# Varying a helical minibinder against a DUF86 protein

The surface covered by the binder ran across the helices of a DUF86 domain-containing protein from Bacteroidales and onto its N-terminus. It combined a nonpolar patch of methionine, phenylalanine, leucine and valine with a pair of arginines and several acidic side chains.

Target sequence: MRSMSEMSILQRLEFLTMKARQAVDRTSHITSHHDFLCSPDNMDLFDATVLRVQVTGEMLKQIEDITQGQLLTPYYPQIPWRAIFGLRNVISHEYAMVDPEEFFRILKTDLPELLIVLDNIITDFRAGRFNNKFIQ

Starting binder sequence: YGGFTPEQTAILERVDRWLAESIAEKAEVKAQLKELKKQGKTGTMEYRILYLQFLTDKAEIPYLKKLKKNLIKAFRAINAQ

A model of the two together, with the target as the first chain:
């Protein structure tokens, strides 16, 4: 088993995309932000979902740092990457800073759009578009 | 899953896969967190991401167990009509 510190850029992309896809797929039955708050059970799902979004944002920020800003914005400028990196700072209900309605919009609109682009980035990496540029 | 329709069975099997994935990840990540702690690496980003994964699974496992129980109850009620 490899540690996270040993993951390539492509492996990091694959892992974070899996986490973002889990967040979307495992909440497909949630149809309004009120649904997250109506029961202790749905709040457990809300907490898990927030944490997945935080992992996604954290790992994208790591890729940004590793690539010195030369990958994400230059090749995929349609995504507001600065806002995406801010996802790593989504604070759990313990500090009461997450607006459930805004988070629901992130989950149901923004995250599916990001997933389309993440799949394209992975495809571009596998096709050799960035050959040797982000290995060193 | 005896007594359930193919559609009901597919839903229950999907929840089973999600639950199995979360249980396996939690155990795997817990072992990795223990190892990093022994190495004095609790202040690293690697530790933080693993800890977030651990918390994710910890929150979701009881949810998925209850979701499965509630789905079984609902499907039995539907099938008894």
């Amino acid at each position: 088993m490899r540690s996270m510190s040993e993951m390539s850029i492509l492996q990091r992309l694959e892992f974070l995309t899996m986490k973002a896809r889990q967040a979307v797929d495992r909440t497909s039955h949630i149809t309004s932000h009120h649904d997250f708050l109506c029961s202790p059970d749905n709040m457990d799902l809300f907490d898990a979902t927030v944490l997945r979004v935080q992992v996604t944002g954290e790992m994208l920020k790591q890729i940004e740092d590793i690539t010195q800003g030369q990958l994400l914005t230059p090749y995929y400028p349609q995504i507001p990457w600065r806002a995406i990196f801010g996802l790593r700072n989504v604070i759990s209900h313990e500090y009461a800073m997450v607006d459930p309605e805004e988070f629901f919009r992130i989950l149901k609109t923004d995250l599916p759009e990001l997933l389309i682009v993440l799949d394209n980035i992975i495809t571009d990496f596998r096709a050799g578009r960035f050959n040797n540029k982000f290995i060193q | 899953y005896g007594g359930f329709t193919p559609e009901q069975t597919a839903i229950l099997e999907r929840v089973d896969r999600w639950l199995a994935e979360s249980i396996a990840e939690k155990a795997e990540v817990k072992a990795q967190l223990k190892e990093l702690k022994k190495q004095g690496k609790t202040g690293t980003m690697e530790y933080r991401i693993l800890y977030l994964q651990f918390l994710t699974d910890k929150a979701e496992i009881p949810y998925l167990k209850k979701l499965k129980k509630n789905l079984i109850k609902a499907f039995r009620a539907i099938n008894a009509q």

The 81-residue binder met this surface with two helices. Helix 1 made mainly polar contacts, while helix 2 supplied most of the packing. All structures and binding effects described here were computed, and none was measured. Each mutant was made from, and compared with, the working design, meaning the best design up to that point. Target residues are labelled as such, and all others belong to the binder.

## 1. Glu46Leu + Ala59Gly

Glu46Leu + Ala59Gly reduced predicted binding. In helix 2, Glu46 had hydrogen-bonded to the backbone of target Met4, and Ala59 had grazed target Asp44, Asp47 and Ala48. The mutant could not be placed reliably on the target. Leucine's side chain cannot hydrogen-bond and glycine tends to destabilize helices, so either mutation might have been responsible.

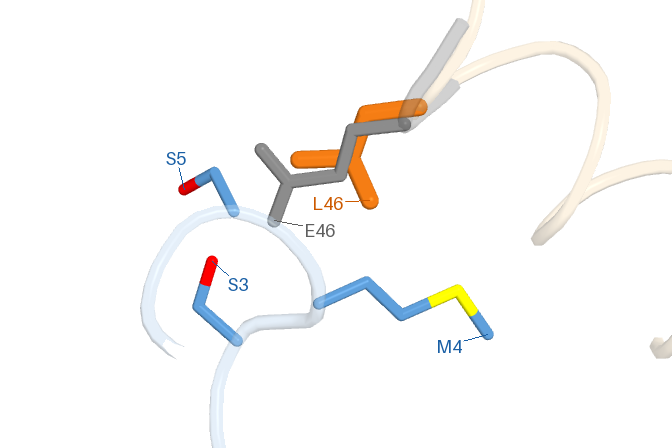
Glu46Leu beside target Ser3, Met4 and Ser5, with the old side chain gray, the new one orange and target residues blue. Throughout, dashed lines are the polar contacts of just the one model drawn; the text counts only contacts that most of the models share.

## 2. Gln53Ile + Thr56Ala

Gln53Ile + Thr56Ala greatly improved predicted binding and became the working design. Midway along helix 2, Ile53 kept glutamine's contact with target Phe15 and added target Val55. Ala56 stayed against target Ala48 but exchanged target Arg52 for target Leu51. Elsewhere, Asp57 gained a salt bridge to target Arg52, and Glu28 and Gln32 gained hydrogen bonds to the backbone of target Met1. Nonpolar side chains probably suited this patch better, although neither mutation was tested alone.

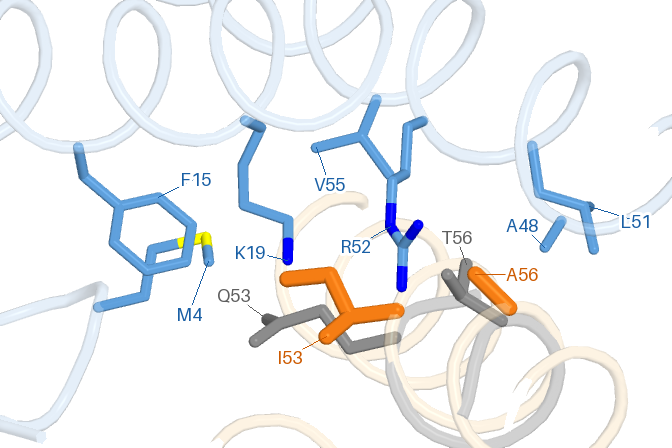
Gln53Ile + Thr56Ala among target Phe15, Ala48, Leu51, Arg52 and Val55.

## 3. Glu28Met

Glu28Met left predicted binding essentially unchanged and was not kept. Like glutamate, methionine at this helix 1 position lay against target Met1, but the hydrogen bonds from positions 28 and 32 to that residue's backbone disappeared. They apparently mattered little here, or nonpolar packing compensated.

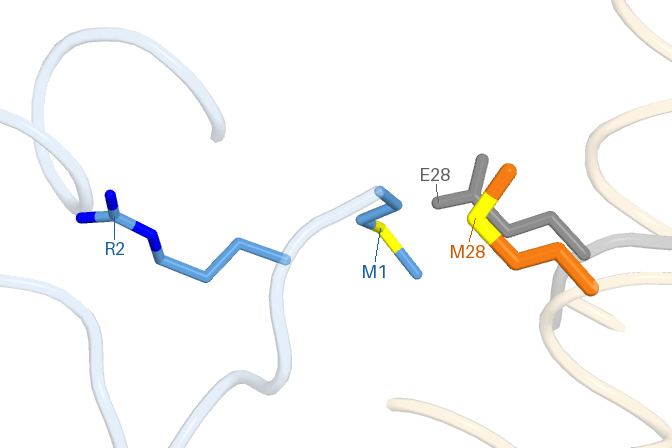
Glu28Met near target Met1 and Arg2.

## 4. Glu25Asn

With Glu25Asn, predicted binding was reduced. Glu25 had formed a salt bridge from helix 1 to target Lys19, which the shorter, neutral asparagine scarcely reached. Losing the charge pair was the likeliest cause, though Gln32 also lost its hydrogen bond and Glu60 its contact with target Ala48.

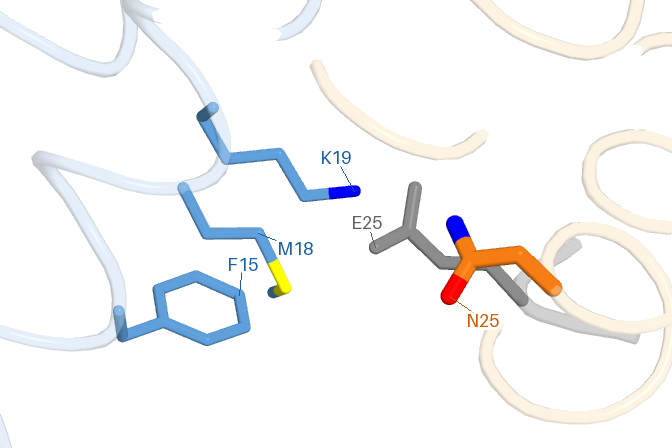
Glu25Asn with target Phe15, Met18 and Lys19.

## 5. Arg48Phe

Arg48Phe improved predicted binding and was carried forward. Arginine in helix 2 had formed a salt bridge with target Glu58, and phenylalanine rested against that same residue. Exposed charge pairs compete with water, so a ring covering the glutamate's methylene groups may have been worth more.

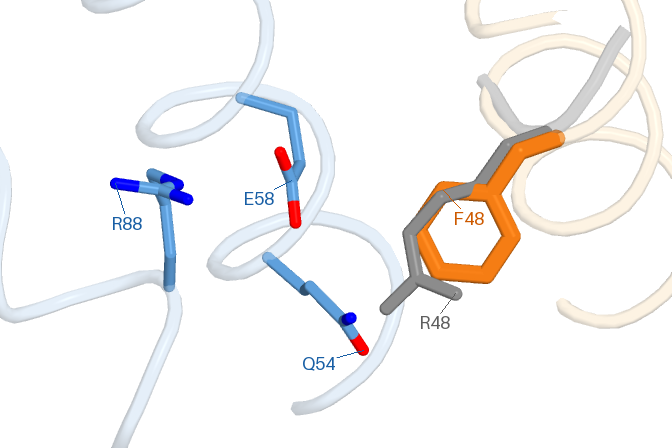
Arg48Phe with target Gln54, Glu58 and Arg88.

## 6. Leu67Tyr

Leu67Tyr improved predicted binding and joined the working design. Leucine, far along helix 2, had made no lasting contact with the target, whereas tyrosine reached target His29. The longer aromatic side chain probably extended the edge of the interface.

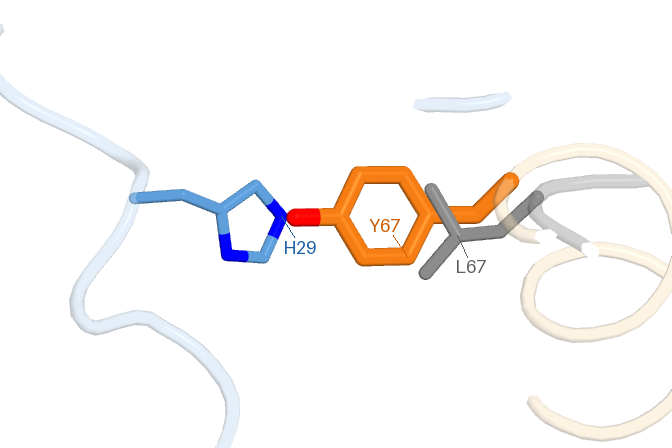
Leu67Tyr beside target His29.

## 7. Tyr63Val

Tyr63Val sharply reduced predicted binding. From helix 2, Tyr63 had hydrogen-bonded to target His29 while lying against target Asp41 and Leu45. Valine touched target Asp41 and Asp44 but lost the other partners, suggesting that tyrosine's reach and hydroxyl mattered. New contacts from Trp18 and Ala56 to the target's arginines did not compensate.

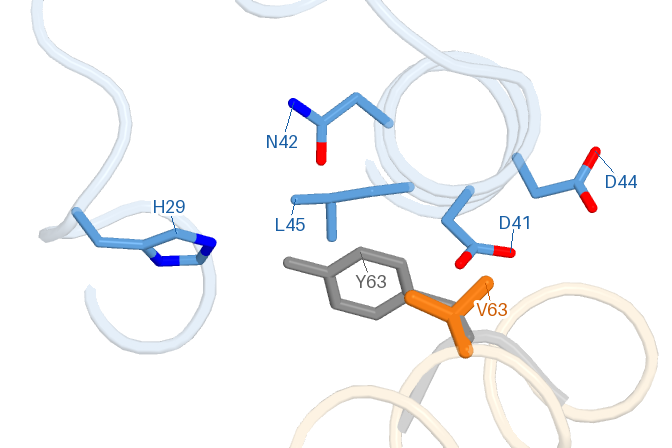
Tyr63Val among target His29, Asp41, Asp44 and Leu45.

## 8. Ile53Leu

Ile53Leu made no appreciable difference to predicted binding, so isoleucine stayed. Leucine preserved the packing against target Phe15 and Val55 and also met target Lys19. The site appeared to accept either shape of nonpolar side chain.

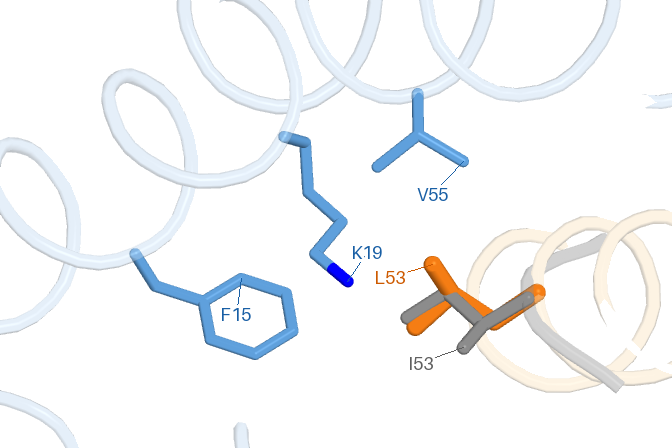
Ile53Leu with target Phe15, Lys19 and Val55.

## 9. Ser22Asp + Glu28Val + Ala56Ile

Together, Ser22Asp + Glu28Val + Ala56Ile improved predicted binding, and all three were retained. In helix 1, serine's hydrogen bond to target Arg26 gave way to salt bridges from Asp22 to target Arg26 and Arg52. Val28 still touched target Met1 but lacked glutamate's hydrogen bond, while Gln32 regained its own. Ile56 lay against target Leu51 and Arg52, leaving target Ala48.

In exchange, Asp57 lost its salt bridge, and Ile49 and Ile53 lost contact with target Val55. Added negative charge and fuller packing near the arginines were both plausible benefits, but their effects could not be separated.

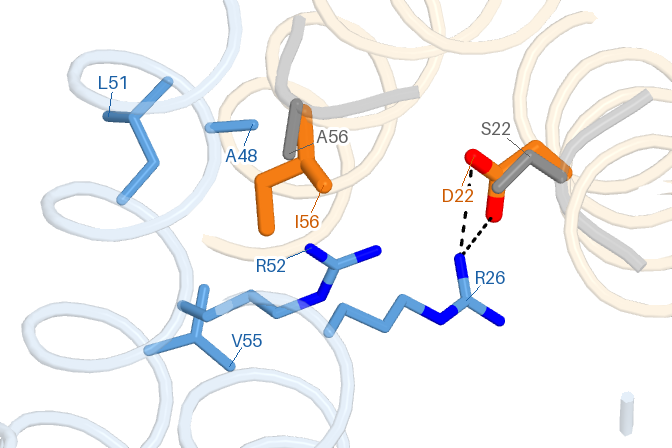
Ser22Asp and Ala56Ile with target Arg26, Ala48, Leu51 and Arg52.

## 10. Tyr67Leu

The reversion Tyr67Leu reduced predicted binding. Contact with target His29 vanished, Trp18 parted from target Asp25, and hydrogen bonds rearranged along the target's N-terminus. The result mirrored mutant 6 and supported a role for the tyrosine ring.

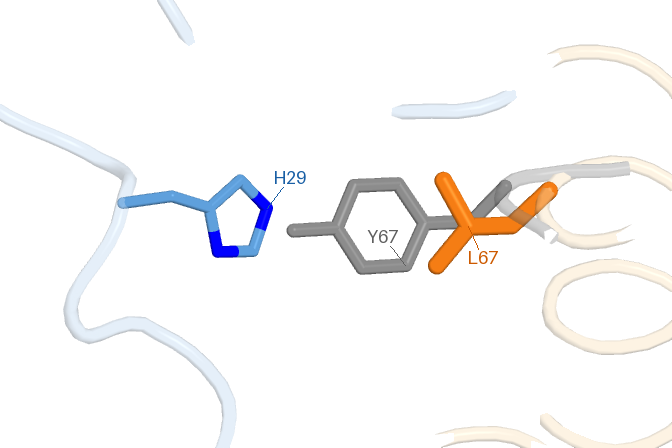
Tyr67Leu beside target His29.

## 11. Gln32Asp + Leu55Met + Lys66His

For Gln32Asp + Leu55Met + Lys66His, predicted binding was greatly reduced. Gln32 had bonded to the backbone of target Met1, while in helix 2 Leu55 had brushed target Leu51 and Lys66 had formed a salt bridge with target Asp41. No dependable model of the complex emerged. Aspartate's shorter reach or histidine's usual lack of charge might have contributed.

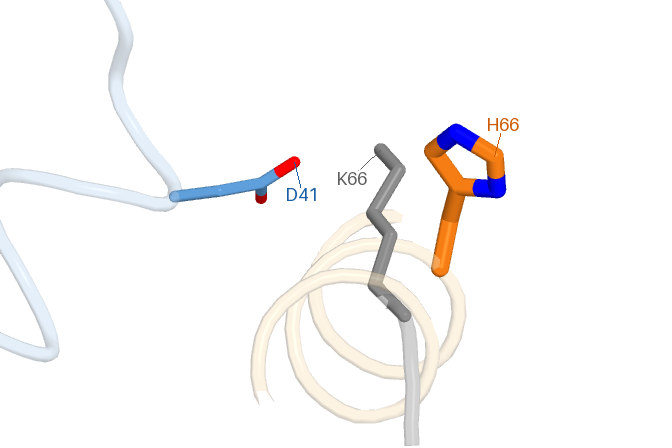
Lys66His near target Asp41, with the mutant superimposed on the working design's pose.

## 12. Leu52Val + Leu55Ile + Lys66His

Leu52Val + Leu55Ile + Lys66His, all in helix 2, caused a large reduction in predicted binding. Leu52 had covered target Gln54 and Val55, whereas valine met target Leu51 and Val55. Position 55 remained marginal, and His66 replaced the salt bridge to target Asp41 with a hydrogen bond. Met45, Phe48 and Ile49 also lost contacts with target Gln62, Glu58 and Met59, respectively. Sharing Lys66His with mutant 11 made the lost charge a suspect, but that mutation was never isolated.

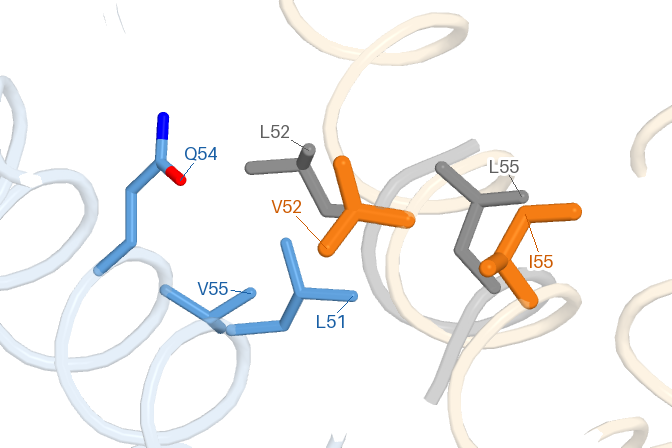
Leu52Val and Leu55Ile with target Leu51, Gln54 and Val55.

## 13. Trp18Tyr + Asp22Tyr + Ile49Tyr

Trp18Tyr + Asp22Tyr + Ile49Tyr strongly reduced predicted binding. Trp18 had rested on target Asp25 and Arg26, Asp22 had paired with the target's arginines, and Ile49 had nestled among target Met4, Glu58, Met59 and Gln62. The mutant's placement was uncertain, so lost charge at position 22 and crowding at position 49 remained only possible explanations.

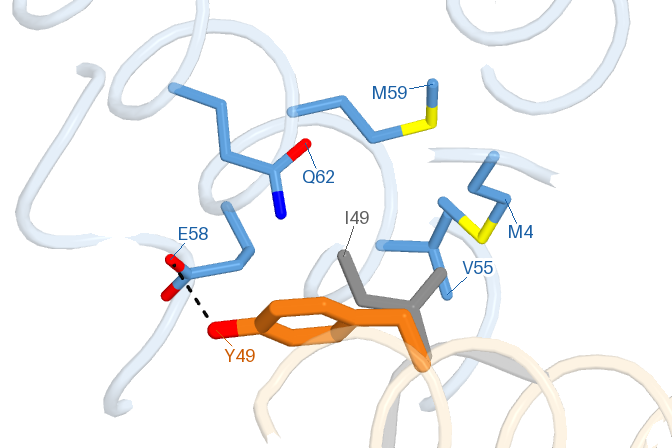
Ile49Tyr among target Met4, Val55, Glu58, Met59 and Gln62.

## 14. Trp18Tyr + Val28Glu + Tyr67Leu

With Trp18Tyr + Val28Glu + Tyr67Leu, predicted binding was reduced. In helix 1, the smaller Tyr18 kept target Arg26 but lost target Asp25, and Glu28 still touched target Met1. Leu67 gave up target His29. Since Tyr67Leu alone had been unfavorable, it could have accounted for the outcome without the other two.

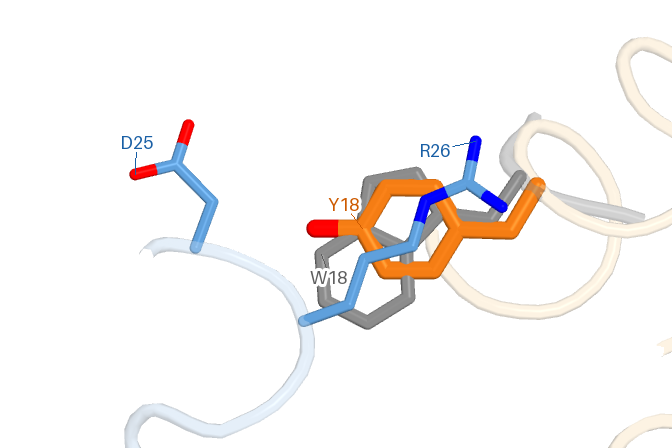
Trp18Tyr beside target Asp25 and Arg26.

## 15. Tyr67Thr

Tyr67Thr reduced predicted binding. Threonine did not maintain tyrosine's contact with target His29, and Trp18 lost target Asp25. A small polar residue and a nonpolar leucine had now both fallen short, pointing to reach or ring shape as the useful property.

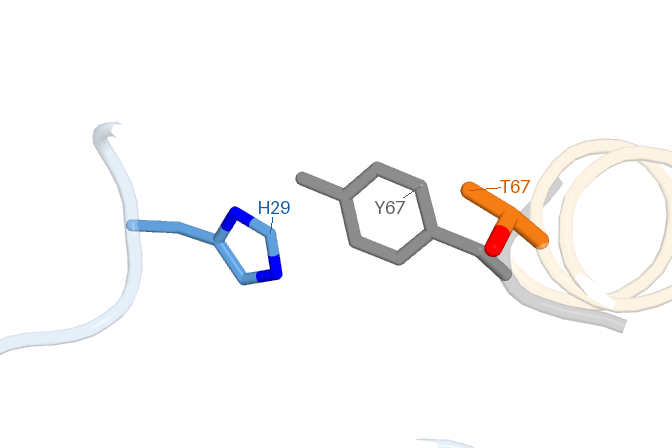
Tyr67Thr beside target His29.

## 16. Ile49Ser

Ile49Ser led to reduced predicted binding. Of isoleucine's partners, serine retained only target Met4, losing target Glu58, Met59 and Gln62. Its helix 2 neighbors Met45 and Phe48 also lost packing, although Glu46 and Ile53 gained contacts near the target's N-terminus. The small polar side chain probably left this site underfilled.

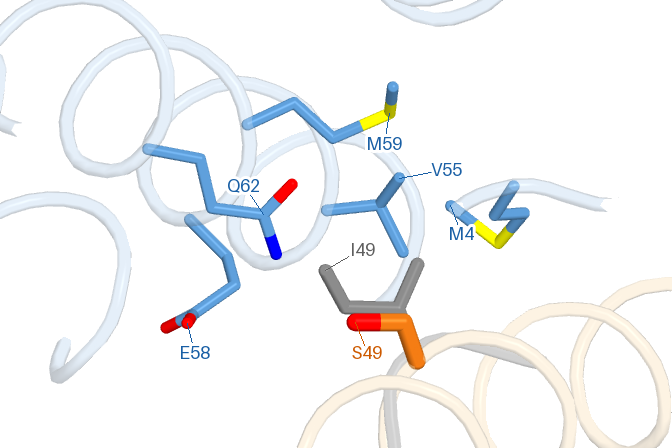
Ile49Ser among target Met4, Val55, Glu58, Met59 and Gln62.

## 17. Ala59Leu

After Ala59Leu, predicted binding was about the same, and alanine was kept. Leucine packed against target Asp44, Asp47 and Ala48, where alanine had hardly reached the surface. The added contact brought no clear benefit, perhaps because covering acidic groups with a nonpolar side chain displaced favorable water.

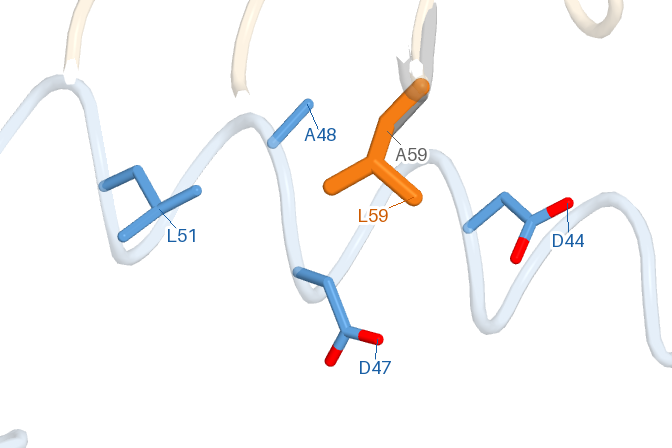
Ala59Leu with target Asp44, Asp47, Ala48 and Leu51.

## 18. Gln32Val

Gln32Val greatly reduced predicted binding. Valine's side chain could not reproduce the hydrogen bond to the backbone of target Met1, and the mutant had no reliable docked position. Yet mutants 3 and 6 had lost that bond without a net penalty, so the contacts did not explain so large an effect. Valine's low helix propensity may have played a part.

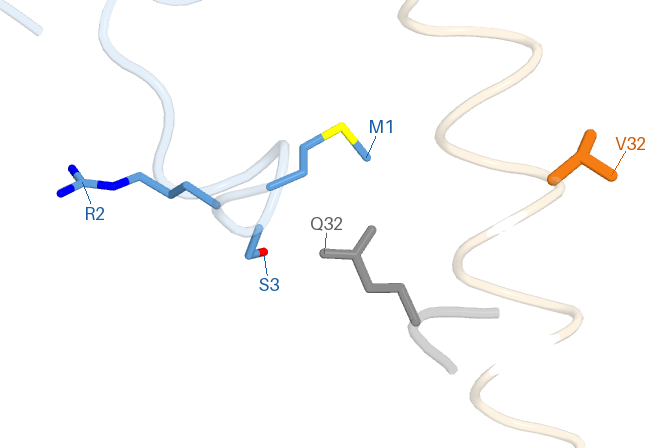
Gln32Val near target Met1, Arg2 and Ser3, with the mutant superimposed on the working design's pose.

## The final design and what the target favored

Mutant 9 was the best design overall, with predicted binding greatly improved over the start. It carried Ser22Asp + Glu28Val + Arg48Phe + Gln53Ile + Thr56Ile + Leu67Tyr, and its interface was modelled with confidence.

Final binder sequence: YGGFTPEQTAILERVDRWLAEDIAEKAVVKAQLKELKKQGKTGTMEYFILYLIFLIDKAEIPYLKKYKKNLIKAFRAINAQ

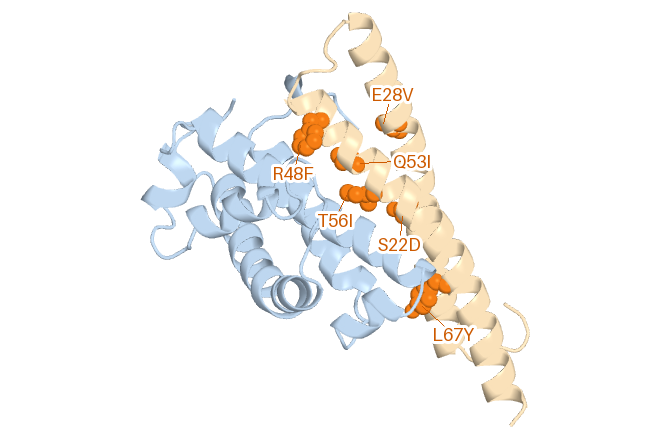
The final complex, with the target pale blue, the binder pale orange and side chains that differ from the start as orange spheres.

The predictions favored acidic side chains opposite the target's basic residues: Glu25 for target Lys19, and Glu21, Asp22 and Glu60 around target Arg26 and Arg52. Of these, only Glu25 was tested alone. Along helix 2 they favored nonpolar packing, with phenylalanine at 48, isoleucine at 49 and isoleucine or leucine at 53. Leu52 and Ile56 completed this stretch, though their support came from combined mutations.

At one end of the interface, the predictions preferred Tyr63 and Tyr67 against target His29, and probably a positive charge at 66 for target Asp41. At the other, Gln32 and Glu46 held the target's N-terminal backbone, while position 28 was tolerant. The changes to avoid, on these predictions, were smaller side chains at 49, 63 or 67, a short neutral residue at 25, and valine at 32. Extra nonpolar bulk at 59 offered no predicted gain.